Student: The target is an adenylate/guanylate cyclase domain-containing protein from Synechococcales: LLSLLNRYFEGLAQAVIAEQGLLDKFIGDSLMAEFGLPRSRGEAAEALAAVRAAQAMQLSLERLNQELELAGQPPLRHGIGIHVGEVVAGNLGSSQRMEYTVIGSAVNIASRLEGLTRQFPDHSILISAELRQLLPPELVAVPLGSHNVKGWHVPLEVYGLG

The starting nanobody, numbered sequentially, is: QVQLQESGGGSVQAGGSLRLSCVASGSISGFDQLDWYRQAPGKQRELVAGIERSGSTFYGDFVKGRFTISRDNAKNTVYLQMDSLKPEDTAVYYCAATWELSLGLYIDYWGHGTQVTVSS

Here is the predicted structure of the unmutated complex.
Amino acid sequence: LLSLLNRYFEGLAQAVIAEQGLLDKFIGDSLMAEFGLPRSRGEAAEALAAVRAAQAMQLSLERLNQELELAGQPPLRHGIGIHVGEVVAGNLGSSQRMEYTVIGSAVNIASRLEGLTRQFPDHSILISAELRQLLPPELVAVPLGSHNVKGWHVPLEVYGLG
Amino acid sequence: QVQLQESGGGSVQAGGSLRLSCVASGSISGFDQLDWYRQAPGKQRELVAGIERSGSTFYGDFVKGRFTISRDNAKNTVYLQMDSLKPEDTAVYYCAATWELSLGLYIDYWGHGTQVTVSS
């Protein structure tokens, strides 16, 4: 199990780095990455980079699942949530330990989208309407409606990417 | 590996009740989430109800208090009590179980489904 998890993590990291994202930290058992920090290439470019990274993570998991199938093991799934919004970036911590990171409601919304994937078995990548508006119209995104999520009082308009 | 088998489906008139059961071939107490989904012809699967390991439950918006999910760990069974059924509830109902791993990975197990038909 540990070898499998390390291989999966390596694939995630490579996907983020290839799209010039910043691999940040874990929120619980989930990984967080940022695009557009410390400098943005523009909102549309960063939104597309985030989507491409997520799609690369899907391909990495698909390859891993092919190996699991050959070994007679059940396939693994993952959930990916993507949102765009204002954040506060900077160093956070004590005088003995400082970490560069981000905070804000956009981080919470992305986390809720990731969790919401559990309720949509046909979609491993969920994005907000705000992110969808930044993506090319020809990119196929399935509208999944507005959803209330745990701990969040405003409904999220959600799209699935695959 | 865990196998899930639904039962209790059938035909009922509008306003009637059905109780679906899902029996697992292994223990259900270790799953992080147990769910019922449904799929009508030409539509995507949609969540009907879920129950977390903590006992917390959640329902799709269309349920509006008509359905209740529960579980019996001793019998390795998940239930869906469906009351006040409407013709739009007609669908194949699926039982699902989720086992969470690290790094946001998880495993889903699915049953084969049981047909529910509600006639007007």

Tutor: All structures and binding effects here are computed and would need experimental testing.

Student: What happens with Leu101→Ser and Leu105→Tyr in the nanobody's CDR3?

Tutor: Predicted affinity falls. Originally, Leu105 rests against target Tyr8 and Leu76, while Leu101 only grazes Leu76. The candidate cannot be placed reliably, so its contacts are unknown and neither mutation can be singled out.

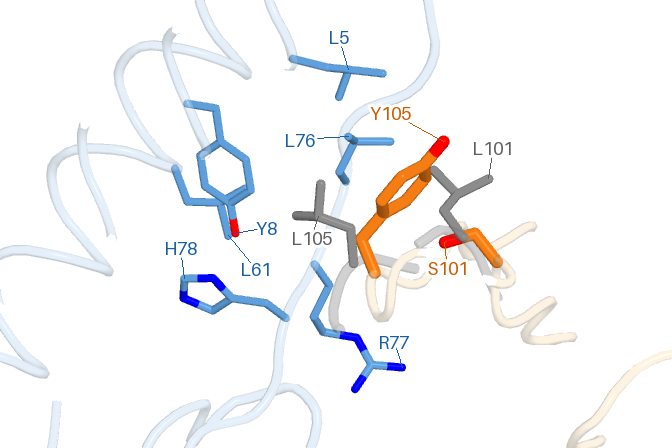
Leu101→Ser and Leu105→Tyr near target Tyr8 and Leu76, with old side chains gray, new ones orange and target residues blue. Dashes in these pictures mark polar contacts in a single prediction; only those that persist from model to model count as bonds in the text.

Student: What about Arg53→Lys in CDR2?

Tutor: Computed binding is essentially unchanged. Neither side chain makes a lasting contact with the target, and the starting design remains the template.

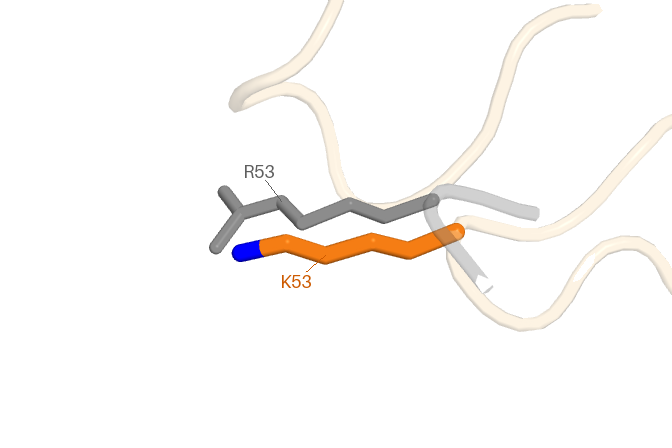
Arg53→Lys, with no target residue near enough to draw.

Student: And Glu100→Asp in CDR3?

Tutor: That is expected to reduce affinity sharply. Glu100 forms a salt bridge with target Arg118. Aspartate keeps the charge but is one carbon shorter, so it may not reach, though this candidate's pose is uncertain.

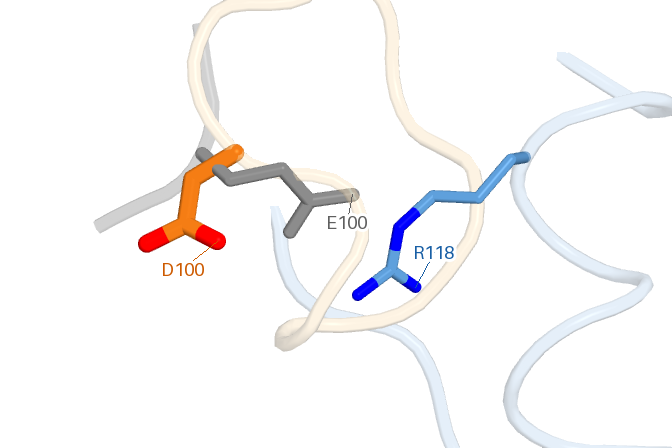
Glu100→Asp laid onto the earlier pose, beside target Arg118.

Student: How does Tyr106→Pro, in the same loop, fare?

Tutor: Computed binding goes down steeply. Tyr106 lies against target Arg77, His78 and Arg118, and its backbone hydrogen-bonds to that of Arg77. Proline lacks both the aromatic ring and a backbone NH, which could disrupt that arrangement, but no dependable pose emerges to confirm it.

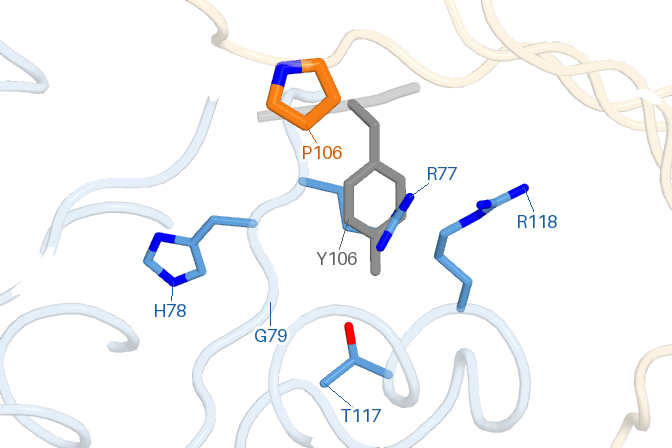
Tyr106→Pro near target Arg77, His78 and Arg118.

Student: Suppose we combine Gly104→His and Leu105→Trp.

Tutor: Predicted affinity falls a long way. In the template, Gly104 makes a backbone hydrogen bond with target Asp29, and Leu105 sits against Tyr8 and Leu76. Two bulkier residues may crowd this stretch, although the pose is too uncertain to tell.

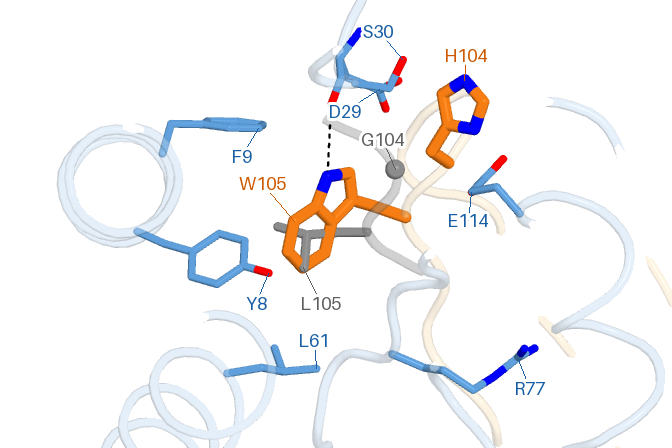
Gly104→His and Leu105→Trp near target Tyr8, Asp29 and Leu61.

Student: What does Phe58→Glu do in CDR2?

Tutor: Predicted affinity rises substantially. Phenylalanine only brushes target Gln119, whereas glutamate hydrogen-bonds to it, and a carboxylate suits that side chain's amide. Elsewhere, the nanobody's framework Gln44 gains a hydrogen bond to target His123 and packing against His123 and Leu144, so the benefit may extend beyond one bond. This candidate becomes the template.

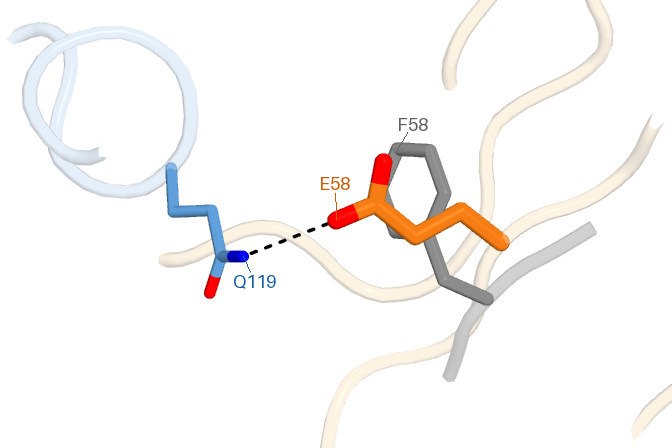
Phe58→Glu beside target Gln119.

Student: On that template, what about Ser102→His with Tyr106→Gln?

Tutor: Computed binding goes down. Histidine touches target Leu5 just as serine does. Gln106 keeps the backbone bond to Arg77 and adds another hydrogen bond there, but loses tyrosine's packing on Arg77, His78 and Arg118. The nanobody's Asp35 also replaces Glu100 as the salt-bridge partner of Arg118. Lost ring packing may matter, but either mutation could contribute.

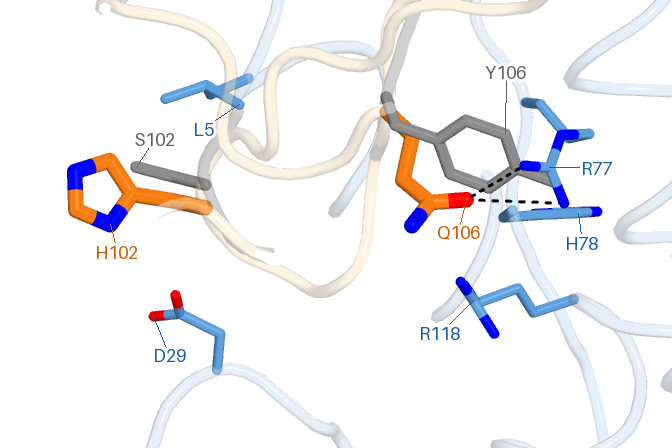
Ser102→His and Tyr106→Gln near target Leu5, Arg77, His78 and Arg118.

Student: And Gly104→Asn together with Ile107→Val?

Tutor: The pair is expected to reduce affinity. Asn104 hydrogen-bonds to target Glu114, giving up glycine's backbone bonds to Asp29. Val107 keeps Pro74 but loses isoleucine's contact with Leu76. The nanobody's Glu100 again cedes Arg118 to Asp35, and now lies near the like-charged target Asp29. The loop seems to shift, and the cause could be either mutation.

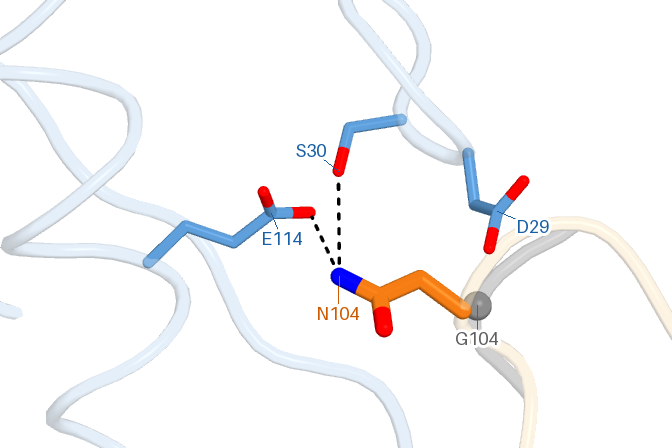
Gly104→Asn near target Asp29, Ser30 and Glu114.

Student: What does Ile107→Ala do alone?

Tutor: Predicted affinity falls. Isoleucine fits against target Pro74 and Leu76, while alanine just skims Pro75 and Leu76. A methyl group is probably too small to cover this hydrophobic patch.

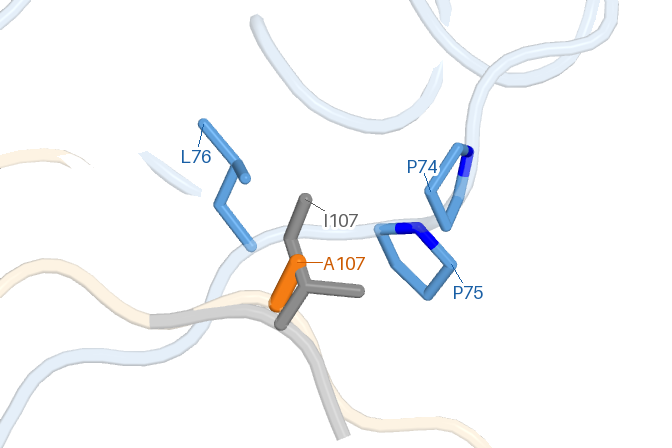
Ile107→Ala beside target Pro74, Pro75 and Leu76.

Student: How about Trp99→Arg and Asp108→Val in CDR3?

Tutor: Computed binding goes up. Position 99 has no persistent target contact with either residue. At 108, a salt bridge to target Arg77 gives way to packing against it, plausibly along the nonpolar stretch of the arginine. The contacts do not show why the pair is favored or which mutation is responsible. Both join the template.

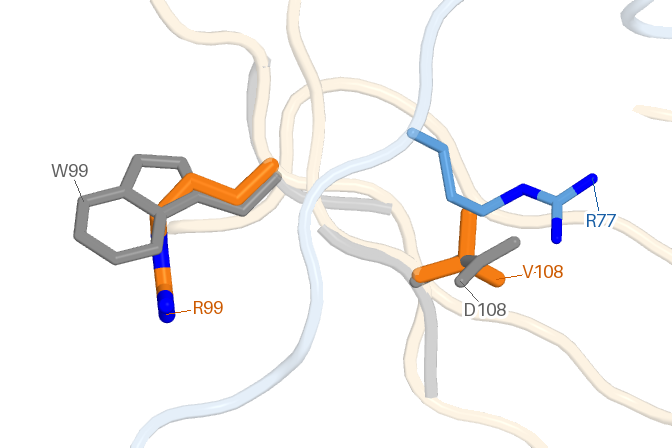
Trp99→Arg and Asp108→Val, with target Arg77.

Student: What follows from Leu103→Pro?

Tutor: It is expected to reduce affinity. Leucine nestles against target Leu5, Tyr8 and Phe26, with a backbone hydrogen bond to Asp29; proline merely rests against Asp29. The nanobody also loses the Glu100 salt bridge and some framework packing through Tyr37 and Gln44. Proline's constrained backbone may unsettle the loop and its neighbors.

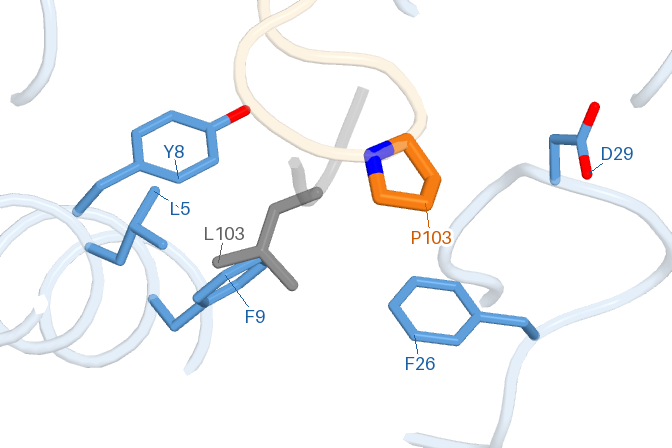
Leu103→Pro near target Leu5, Tyr8, Phe26 and Asp29.

Student: And Tyr106→Val?

Tutor: Predicted affinity falls. Valine keeps the backbone bond and packing with target Arg77, but loses His78 and Arg118. The nanobody's Val108 also slips off Arg77, and its Tyr37 off Gln119. This single mutation suggests that tyrosine's broad ring matters in addition to its backbone.

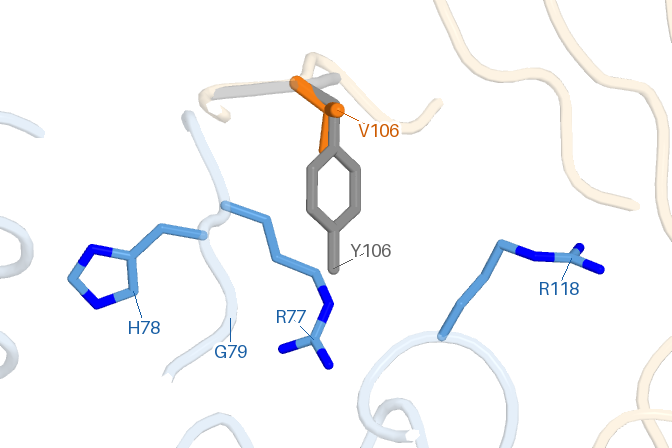
Tyr106→Val near target Arg77, His78 and Arg118.

Student: What about Gln33→Arg in CDR1 with Ser102→Val in CDR3?

Tutor: These are expected to enhance affinity. Neither residue at 33 holds a consistent target contact, and both residues at 102 touch target Leu5. Valine may be the better match for that nonpolar helix residue, but its effect is not isolated. Both mutations carry forward into the template.

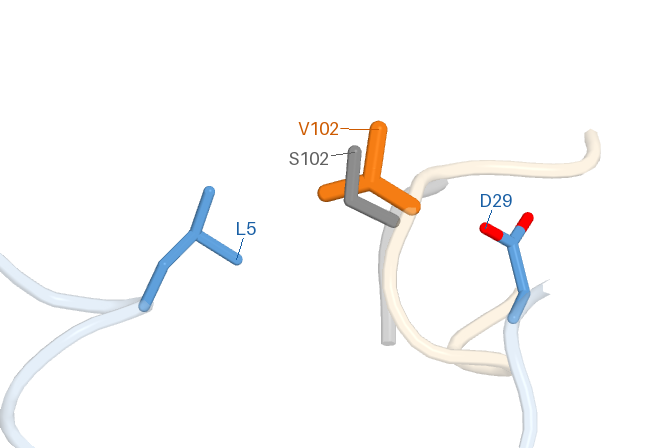
Ser102→Val near target Leu5 and Asp29.

Student: How does Leu103→Phe with Tyr106→Leu compare?

Tutor: Computed binding goes down. Phe103 keeps target Leu5 and Phe26 but trades Tyr8 for Phe9. Leu106 retains Arg77 and Arg118, yet loses His78. The nanobody's Arg33 also comes close to the like-charged target Arg118, and its Tyr37 and Glu46 lose packing. The result fits a preference for tyrosine at 106, though Phe103 may share the cost.

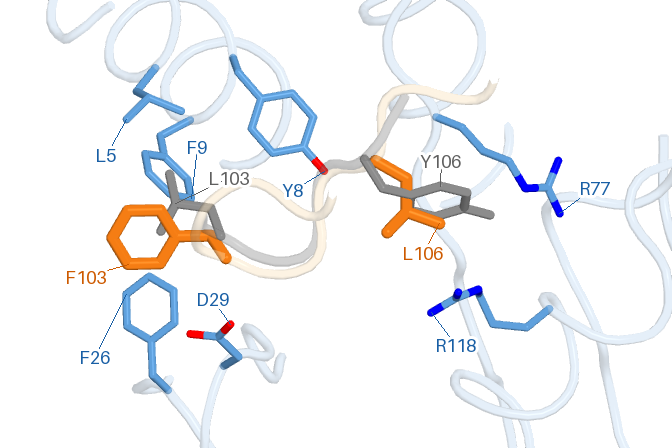
Leu103→Phe and Tyr106→Leu near target Tyr8, Phe9, Phe26, Arg77 and Arg118.

Student: And Leu103→Gln with Tyr109→Phe?

Tutor: Predicted affinity holds about level. Gln103 leaves target Leu5, Tyr8 and Phe26, making only glancing contact with Asp29 and Ser30. Position 109 brushes Pro74 either way. Meanwhile, the nanobody's Leu101 gains packing on target Leu1 and Leu76, and Val102 on Asp29, which may compensate. The template stays as it is.

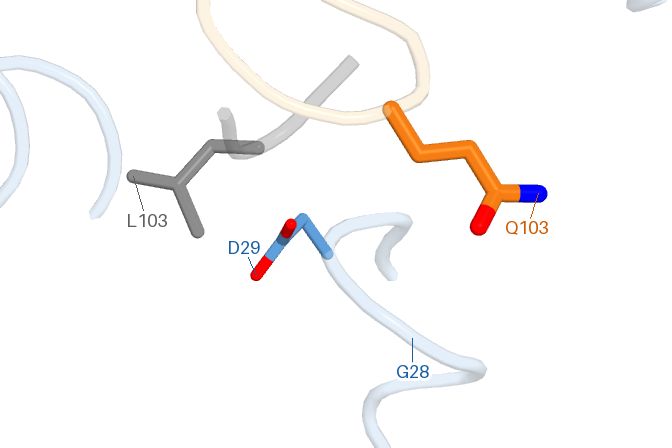
Leu103→Gln near target Gly28 and Asp29, with the old binder laid onto the new pose.

Student: Which design comes out best overall?

Tutor: The one carrying Gln33→Arg, Phe58→Glu, Trp99→Arg, Ser102→Val and Asp108→Val. Its interface is modelled confidently, and its predicted affinity is far above the starting design's.

Its sequence is: QVQLQESGGGSVQAGGSLRLSCVASGSISGFDRLDWYRQAPGKQRELVAGIERSGSTEYGDFVKGRFTISRDNAKNTVYLQMDSLKPEDTAVYYCAATRELVLGLYIVYWGHGTQVTVSS

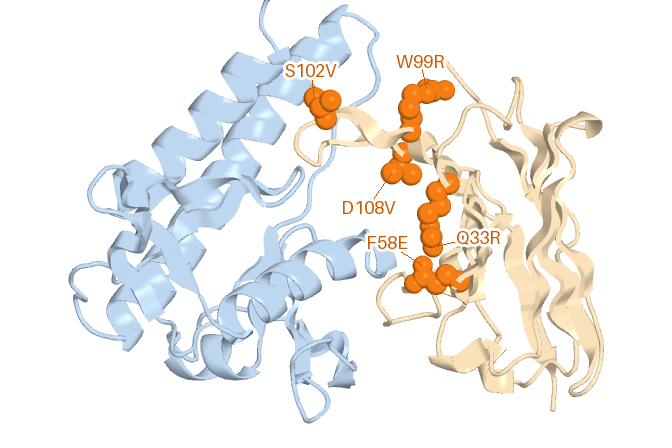
The final complex, with the target pale blue, the nanobody pale orange and the side chains changed from the start as orange spheres.

Student: What does this target want from a binder?

Tutor: The predictions favor a largely hydrophobic CDR3 with well-placed polar anchors. Val102, Leu103 and Leu105 cover the surface around target Leu5 and Tyr8, and Ile107 covers Pro74 and Leu76. Tyr106 provides a backbone bond to Arg77 and a broad ring against His78 and Arg118, while Glu100 supplies a long acidic side chain for Arg118. Target Arg77 needs no acidic partner at 108, and leucine at 103 appears replaceable when its neighbors repack.

Outside that loop, the predictions favor Glu58 as a hydrogen-bond partner for target Gln119, the clearest single gain. Framework Tyr37, Gln44 through Leu47, and Trp110 lie along target Arg118 to His123.

They disfavor proline at 103 or 106, shorter side chains at 100 or 107, and the smaller replacements tried for Tyr106. Enlarging Gly104 or Leu105 also looks risky, though those mutations appear only in combinations.